# Mutating a minibinder against a Chloroflexota Nudix hydrolase domain

The target is a Nudix hydrolase domain-containing protein from Chloroflexota.

Target sequence: MRSGEENNFVTSKEGLGQRTPQTDNGLSVEIVLVGRSHAGIWTLPKGTPKAGETIEQVALREVQEETGLAVRLIAYIGSISYSFVRDQVRYQKQVRHFLLEAIGGDTALHDKEYDMVEWFPLSEAGRRLSYQNEVNILYQAEDVLQRWLEYQRKEGLE

Starting binder sequence: SEEALELLFEVMDKLRKQFRKGSRILAERFKKDPSYKEEKEEFLEFMTERSIKVSSAFRKIEEGEEDLESIEKDLEEFQQLVAQRVQEIEENQ

This is the structural model for those sequences.
Amino acid sequence: MRSGEENNFVTSKEGLGQRTPQTDNGLSVEIVLVGRSHAGIWTLPKGTPKAGETIEQVALREVQEETGLAVRLIAYIGSISYSFVRDQVRYQKQVRHFLLEAIGGDTALHDKEYDMVEWFPLSEAGRRLSYQNEVNILYQAEDVLQRWLEYQRKEGLE
Amino acid sequence: SEEALELLFEVMDKLRKQFRKGSRILAERFKKDPSYKEEKEEFLEFMTERSIKVSSAFRKIEEGEEDLESIEKDLEEFQQLVAQRVQEIEENQ
């Protein structure tokens, strides 16, 4: 007997105006977080598939709805699966993580799911997240993100 | 794997460049003539569908369900379709 899946989405944008050789000092990356001011909680955008949706479709739809951003997929980072028993029911939860890139939109256009939607520098996003598993997801995404940005920088110089 | 990630980045970067090119053209046309709204939206859907398929293919590689050789031809075909669509946009004024 299984319970549903949850997906977390790391959505980034590059800092403006910074490139190589400024990697240590000039290039910044921001991560969008969503939150509920009543609870004082910050989280990654997340969601579950509707009938007929692929997990990639969920990533695009939920991030765009929850943040107001226009986004595109960059990479599937991985998944974590775990199970627990509650009231004699075995639950299985799978959390898949995706890296996305903001390409437009406006965080003021977010839907009603969350009342806070803000960009934070990557290190600050790690400190703002309310749940350790989401901090761990951000760390997993960081390596992929940095390599994506490096690839873009190299291709931009050609 | 390292090889898969590098190929993914190559494919995604090419898709990103083509998306920017086509979107810029259609946005300029839409500013002058709102009847281009449908073509602009169709291009966004076309590009979104391609990025979904590429992301799904590489997720399957990461999960052990496919390998790089099995998707290389499909990736080349995807890139050709995208390039053709953007070229048609450029020429179809």

Every structure and every effect on binding described here is a computed prediction, and none has been measured.

## Charged and aromatic contacts on the two helices

Q: The starting binder is the parent sequence. Its L15, in helix 1, has no steady target contact. Its R59, in helix 2, lies against target I55, Y76 and F98 and forms a salt bridge with target E56, close to the like-charged R96. What does L15→Q/R59→E do?

A: The pair is computed to be strongly unfavorable, and the model cannot place the variant reliably. A glutamate would repel target E56, but losing L15 could also be responsible.

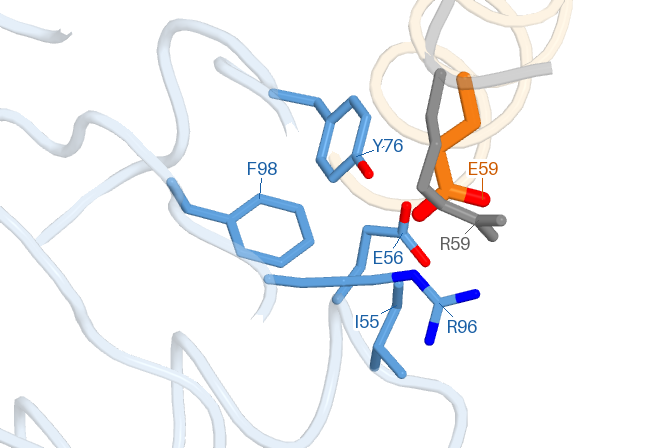
R59→E overlaid on the parent's pose near target E56, Y76, R96 and F98, with the old side chain gray, the new one orange and target residues blue. Throughout, dashed lines are the polar contacts of just the one model drawn; the text counts only contacts that most of the models share.

Q: Binder F9, in helix 1, rests on V144, R147, W148 and Y151 of a target helix. How does F9→R fare?

A: This mutation alone is computed to be strongly unfavorable, leaving no trustworthy complex. The largely nonpolar patch probably needs the ring, and arginine would also bring positive charge next to target R147.

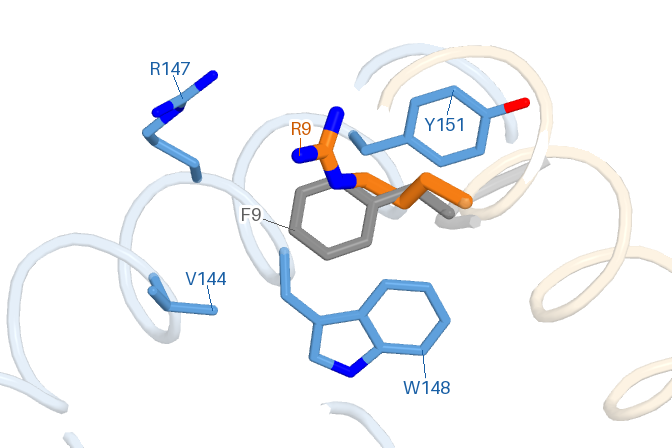
F9→R overlaid on the parent's pose, with target V144, R147, W148 and Y151.

Q: Binder E63, in helix 2, touches and hydrogen-bonds to target Y76 and pairs with target R96. What follows from E63→F?

A: The computed effect is strongly unfavorable, and the binding mode becomes uncertain. Phenylalanine can supply neither the hydrogen bond nor the salt bridge, which likely explains the loss.

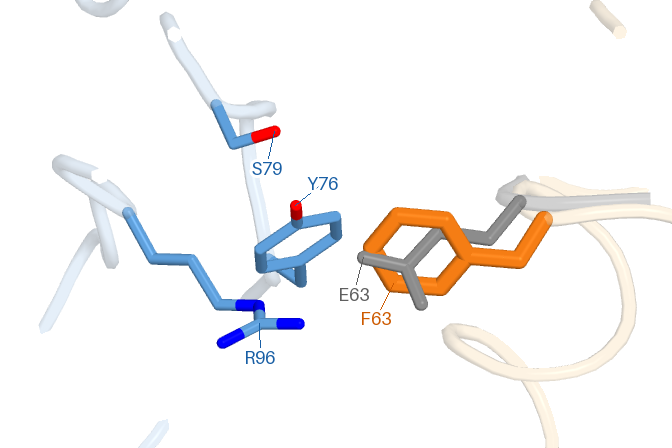
E63→F overlaid on the parent's pose, with target Y76, S79 and R96.

Q: Binder E2 forms a salt bridge with target R147, F9 covers the patch around target W148, and I52 meets target E56 and L60. What about E2→Q/F9→Q/I52→L?

A: Together they are computed to be strongly unfavorable, with no dependable pose. Losing the F9 ring would fit the arginine result, though the other two mutations may contribute.

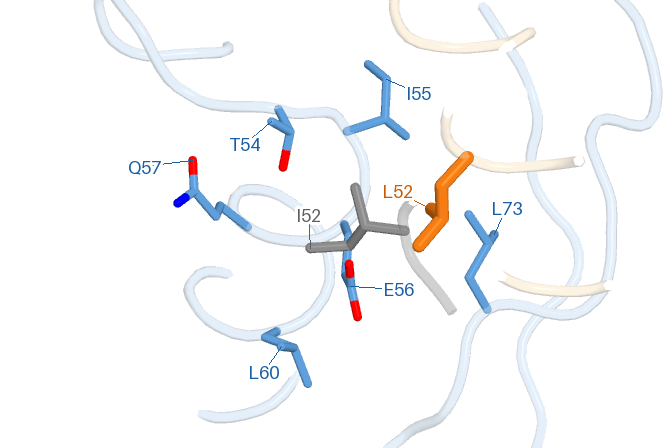
I52→L, with target I55, E56, Q57, L60 and L73.

Q: Binder K17 only grazes target E155, while R59 pairs with target E56 beside Y76 and F98. What is the effect of K17→L/R59→K?

A: The variant is computed to be strongly unfavorable and cannot be positioned with confidence. Lysine keeps the charge but lacks arginine's flat guanidinium group, which may matter beside aromatic rings. The share due to K17→L is unknown.

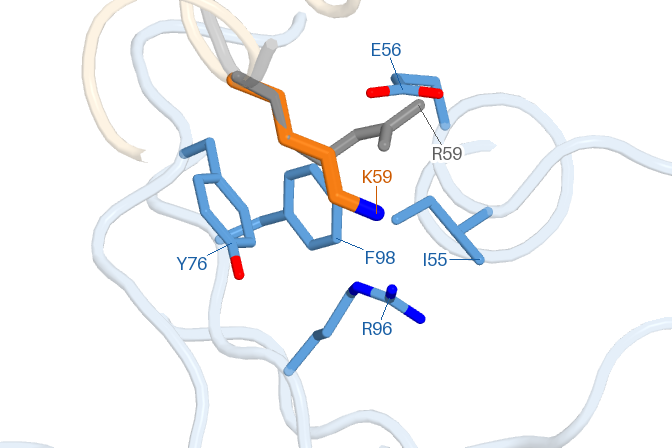
R59→K overlaid on the parent's pose, with target E56, Y76, R96 and F98.

## The target strand from R72 to Y76 and its neighbors

Q: Binder R16 touches target Q152 and the like-charged R72. In helix 2, binder S55 touches target L73 and S56 touches target E56. How does R16→L/S55→D/S56→F compare?

A: It is computed to be strongly unfavorable, and no reliable arrangement emerges. Burying aspartate against target L73 could be costly, as could crowding at binder position 56, but neither is tested alone.

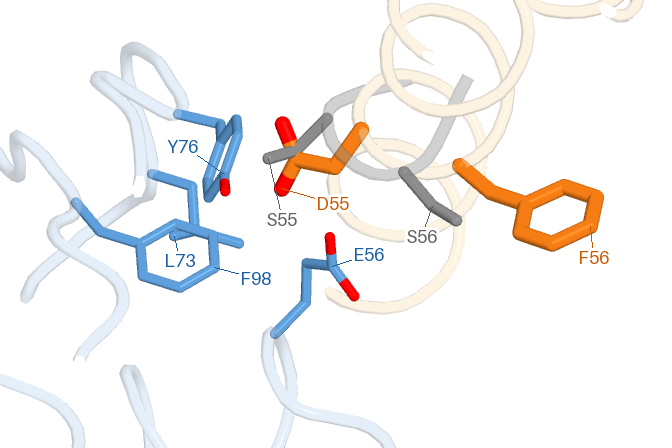
S55→D/S56→F overlaid on the parent's pose, with target E56, L73, Y76 and F98.

Q: What happens with R16→K alone, at the binder position touching target R72 and Q152?

A: The swap is computed to be unfavorable. Lysine gains a salt bridge to target E101 and a hydrogen bond to Q152, while still lying against the positive R72. These contacts do not explain the decline.

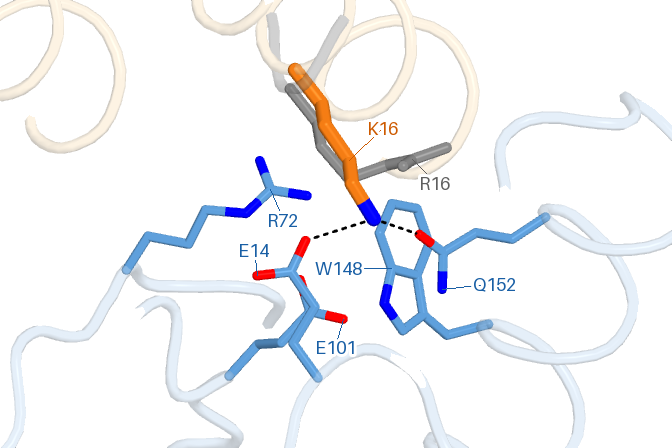
R16→K, with target R72, E101, W148 and Q152.

Q: Along helix 1, binder L8 contacts target A75, M12 contacts target W148, and R16 contacts target R72 and Q152. What does L8→Y/M12→Q/R16→F give?

A: The trio is computed to be unfavorable. Binder Y8 touches target I74 and A75 and hydrogen-bonds to the I74 backbone. Binder Q12 stays on W148, and F16 keeps R72 but loses Q152. A polar amide may suit the tryptophan less well than methionine does, although no mutation is isolated.

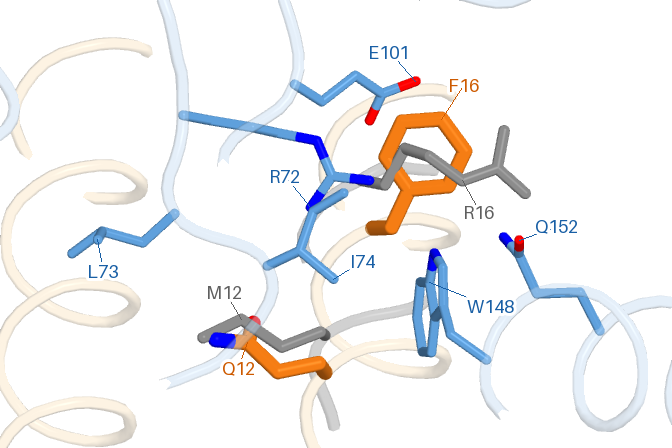
R16→F/M12→Q, with target R72, I74, W148 and Q152.

Q: Binder R16 sits against target R72 and Q152, and R59 against target I55, E56, Y76 and F98. How does R16→W/R59→Y turn out?

A: A strongly unfavorable effect is computed, with the pose left in doubt. Tyrosine cannot form the salt bridge to target E56, and either ring may be too bulky. Every R59 replacement has fared badly, though always alongside another mutation.

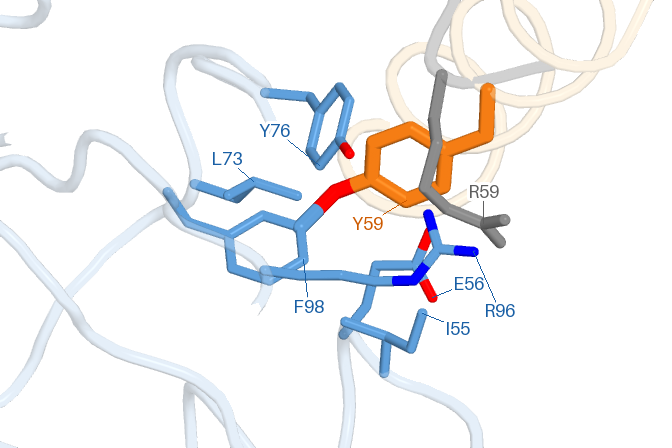
R59→Y, with target I55, E56, Y76, R96 and F98.

Q: Binder L15 makes no lasting contact with the target. What does L15→H do?

A: It is computed to be strongly unfavorable, and the complex is no longer predicted reliably. Target contacts offer no explanation. Leucine may support the binder's own helix packing, which would also fit the earlier variant containing L15→Q.

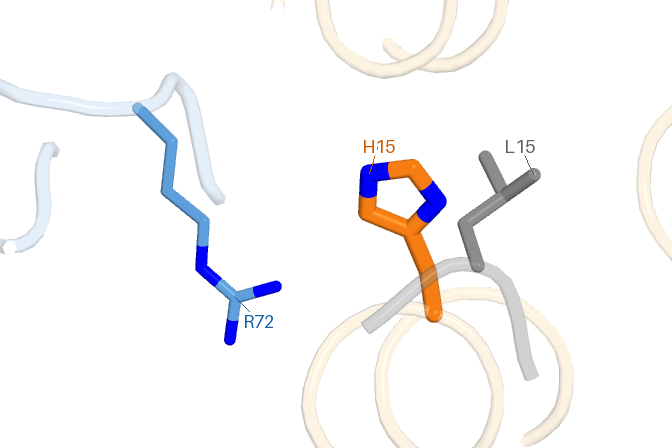
L15→H, with target R72.

Q: Binder S55 lies against target L73. How does S55→V fare?

A: This mutation is computed to be favorable, and the variant becomes the parent sequence. Valine keeps target L73 and adds A75 and F98, while binder R16 loses its contact with target R72. A small hydrophobic side chain probably fills this nonpolar site better than serine, consistent with the poor variant carrying aspartate here.

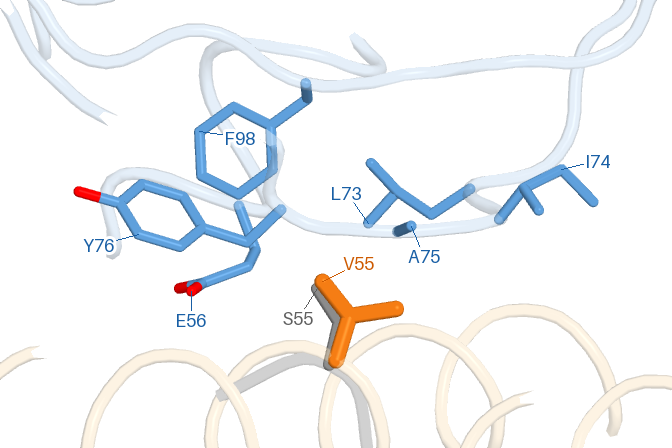
S55→V, with target L73, A75, Y76 and F98.

Q: Binder F58, in helix 2, has no persistent target contact. What comes of F58→Q?

A: The change is computed to be about neutral and is not kept. Glutamine leans on target Y76 and hydrogen-bonds to its backbone. Binder V55 also reaches Y76, and R16 pairs with target E101 while returning close to R72. Added contacts evidently need not improve predicted binding.

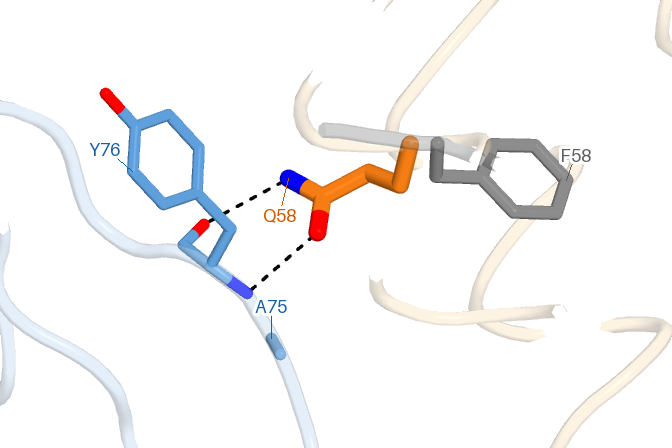
F58→Q, with target A75 and Y76.

Q: In the current parent sequence, M12 touches target I74 and W148, F19 touches target R72 and I103, and E63 engages target Y76 and R96. What about M12→F/F19→A/E63→K?

A: The combination is computed to be strongly unfavorable and yields no credible pose. Lysine would face target R96 with a like charge, in keeping with E63→F. Crowding at binder position 12 or lost packing at 19 could add to this.

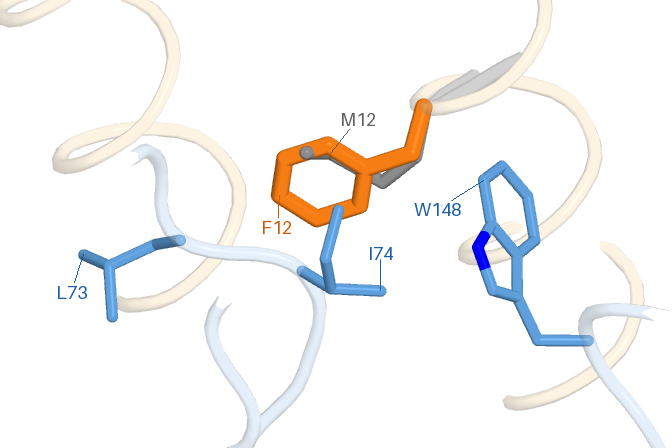
M12→F overlaid on the parent's pose, with target L73, I74 and W148.

Q: Binder D13 rests on target W148 and Y151, S51 barely reaches target L73, and F58 lacks a steady contact. What is the result of D13→G/S51→F/F58→Q?

A: The set is computed to be favorable, so all three mutations enter the parent sequence. Binder G13 only brushes target W148, F51 lies on R72, and Q58 again touches Y76 and bonds to its backbone. Binder R16 now meets W148, pairs with E101 and sits near R72. Binder L5, F9 and R59 lose target R147, V144 and I55, respectively.

Since F58→Q was neutral alone, the gain probably involves the others. It could come from removing an acid from the aromatic patch, from laying a ring on arginine, or from the combination.

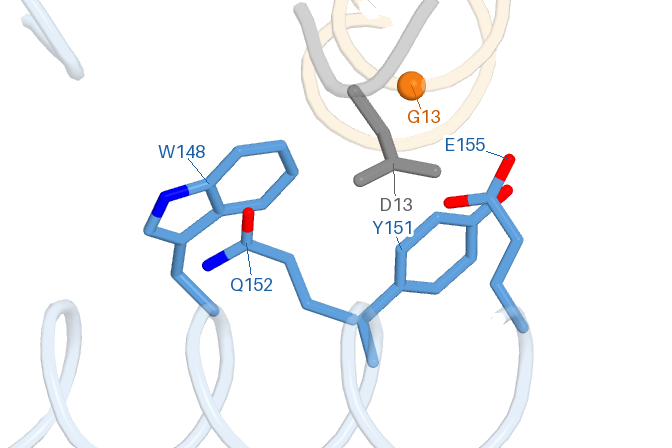
D13→G, with target W148, Y151, Q152 and E155.

## Helix 1 around target W148 and R72

Q: Binder K14 has no regular partner on the target. How does K14→W compare?

A: The mutation is computed to be unfavorable. Tryptophan finds no partner either, and elsewhere binder I52 gains a contact with target E56. The contacts leave this outcome unexplained.

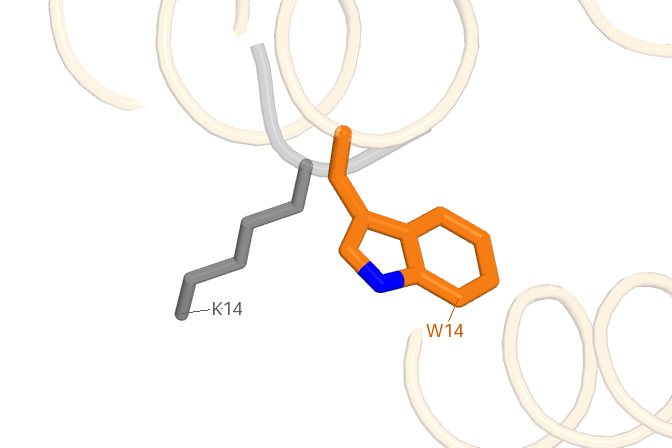
K14→W, with no target residue near enough to be drawn.

Q: Binder E10 grazes target Y151, R16 touches target W148 and pairs with E101 near R72, and S56 touches target E56. What does E10→F/R16→F/S56→E do?

A: It is computed to be strongly unfavorable. Binder F10 meets target E155, and F16 spreads across target L16, G17, R72, W148 and Q152. The new glutamate sits near target E56, where repulsion is a plausible cost. Despite some further contacts elsewhere, binder E2 loses its salt bridge to target R147 and L8 leaves target A75. No single mutation can be blamed.

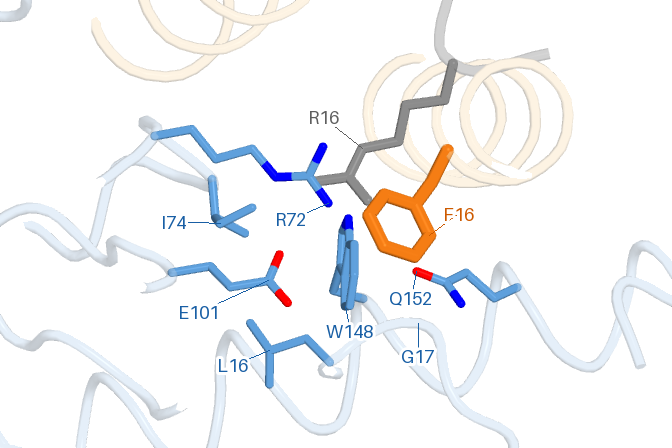
R16→F, with target L16, G17, R72, W148 and Q152.

Q: Binder R16 lies by target R72, E101 and W148, and F19 rests on target R72. How does R16→L/F19→Y fare?

A: The pair is computed to be favorable and is carried forward. Binder L16 nestles against target R72 and W148, Y19 barely reaches R72, and M12 picks up target I74. Leucine may remove charge repulsion without a ring's bulk, at the price of the E101 salt bridge. It also appeared in a poor variant with S55→D/S56→F, so context matters, and F19→Y may share the credit.

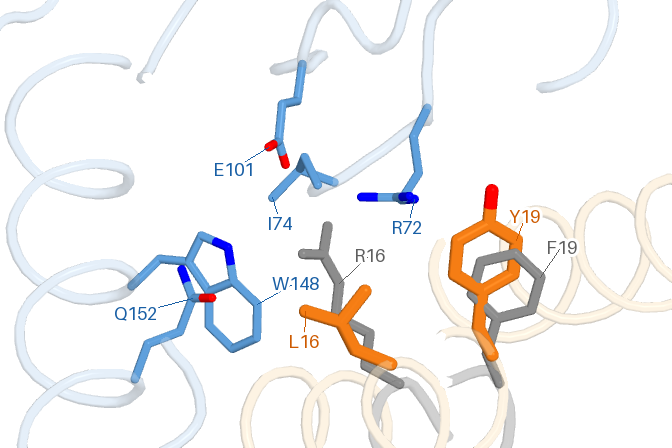
R16→L/F19→Y, with target R72, I74, E101 and W148.

## The whole interface

The best design carries D13→G/R16→L/F19→Y/S51→F/S55→V/F58→Q. Its computed binding is far more favorable than the starting binder's, and its interface is predicted with confidence.

Final binder sequence: SEEALELLFEVMGKLLKQYRKGSRILAERFKKDPSYKEEKEEFLEFMTERFIKVVSAQRKIEEGEEDLESIEKDLEEFQQLVAQRVQEIEENQ

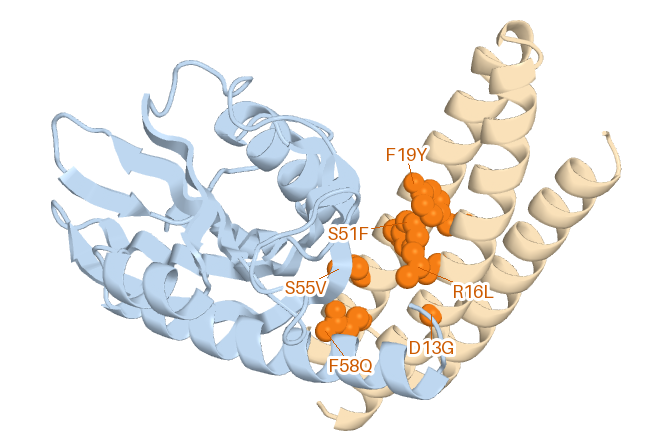
The final complex, with the target pale blue, the binder pale orange and side chains that differ from the start as orange spheres.

On helix 1, the predictions favor an aromatic ring at binder position 9 against target R147, W148 and Y151. The nonpolar L8, M12 and L16 extend this surface over target A75, I74, W148 and R72, while binder E2 pairs with target R147.

On helix 2, they favor a small hydrophobic residue at 55, against target L73, A75, Y76 and F98, and an acid at 63 for target Y76 and R96. Arginine at 59, paired with target E56, appears worth keeping, as does the small serine at 56. Binder G13, Y19, F51 and Q58 are favored only as parts of combinations.

The predictions argue against polar replacements for binder F9 or L15, tryptophan at 14 and lysine at 16. With less certainty, they also disfavor large rings at 16 and acids facing target E56 or L73.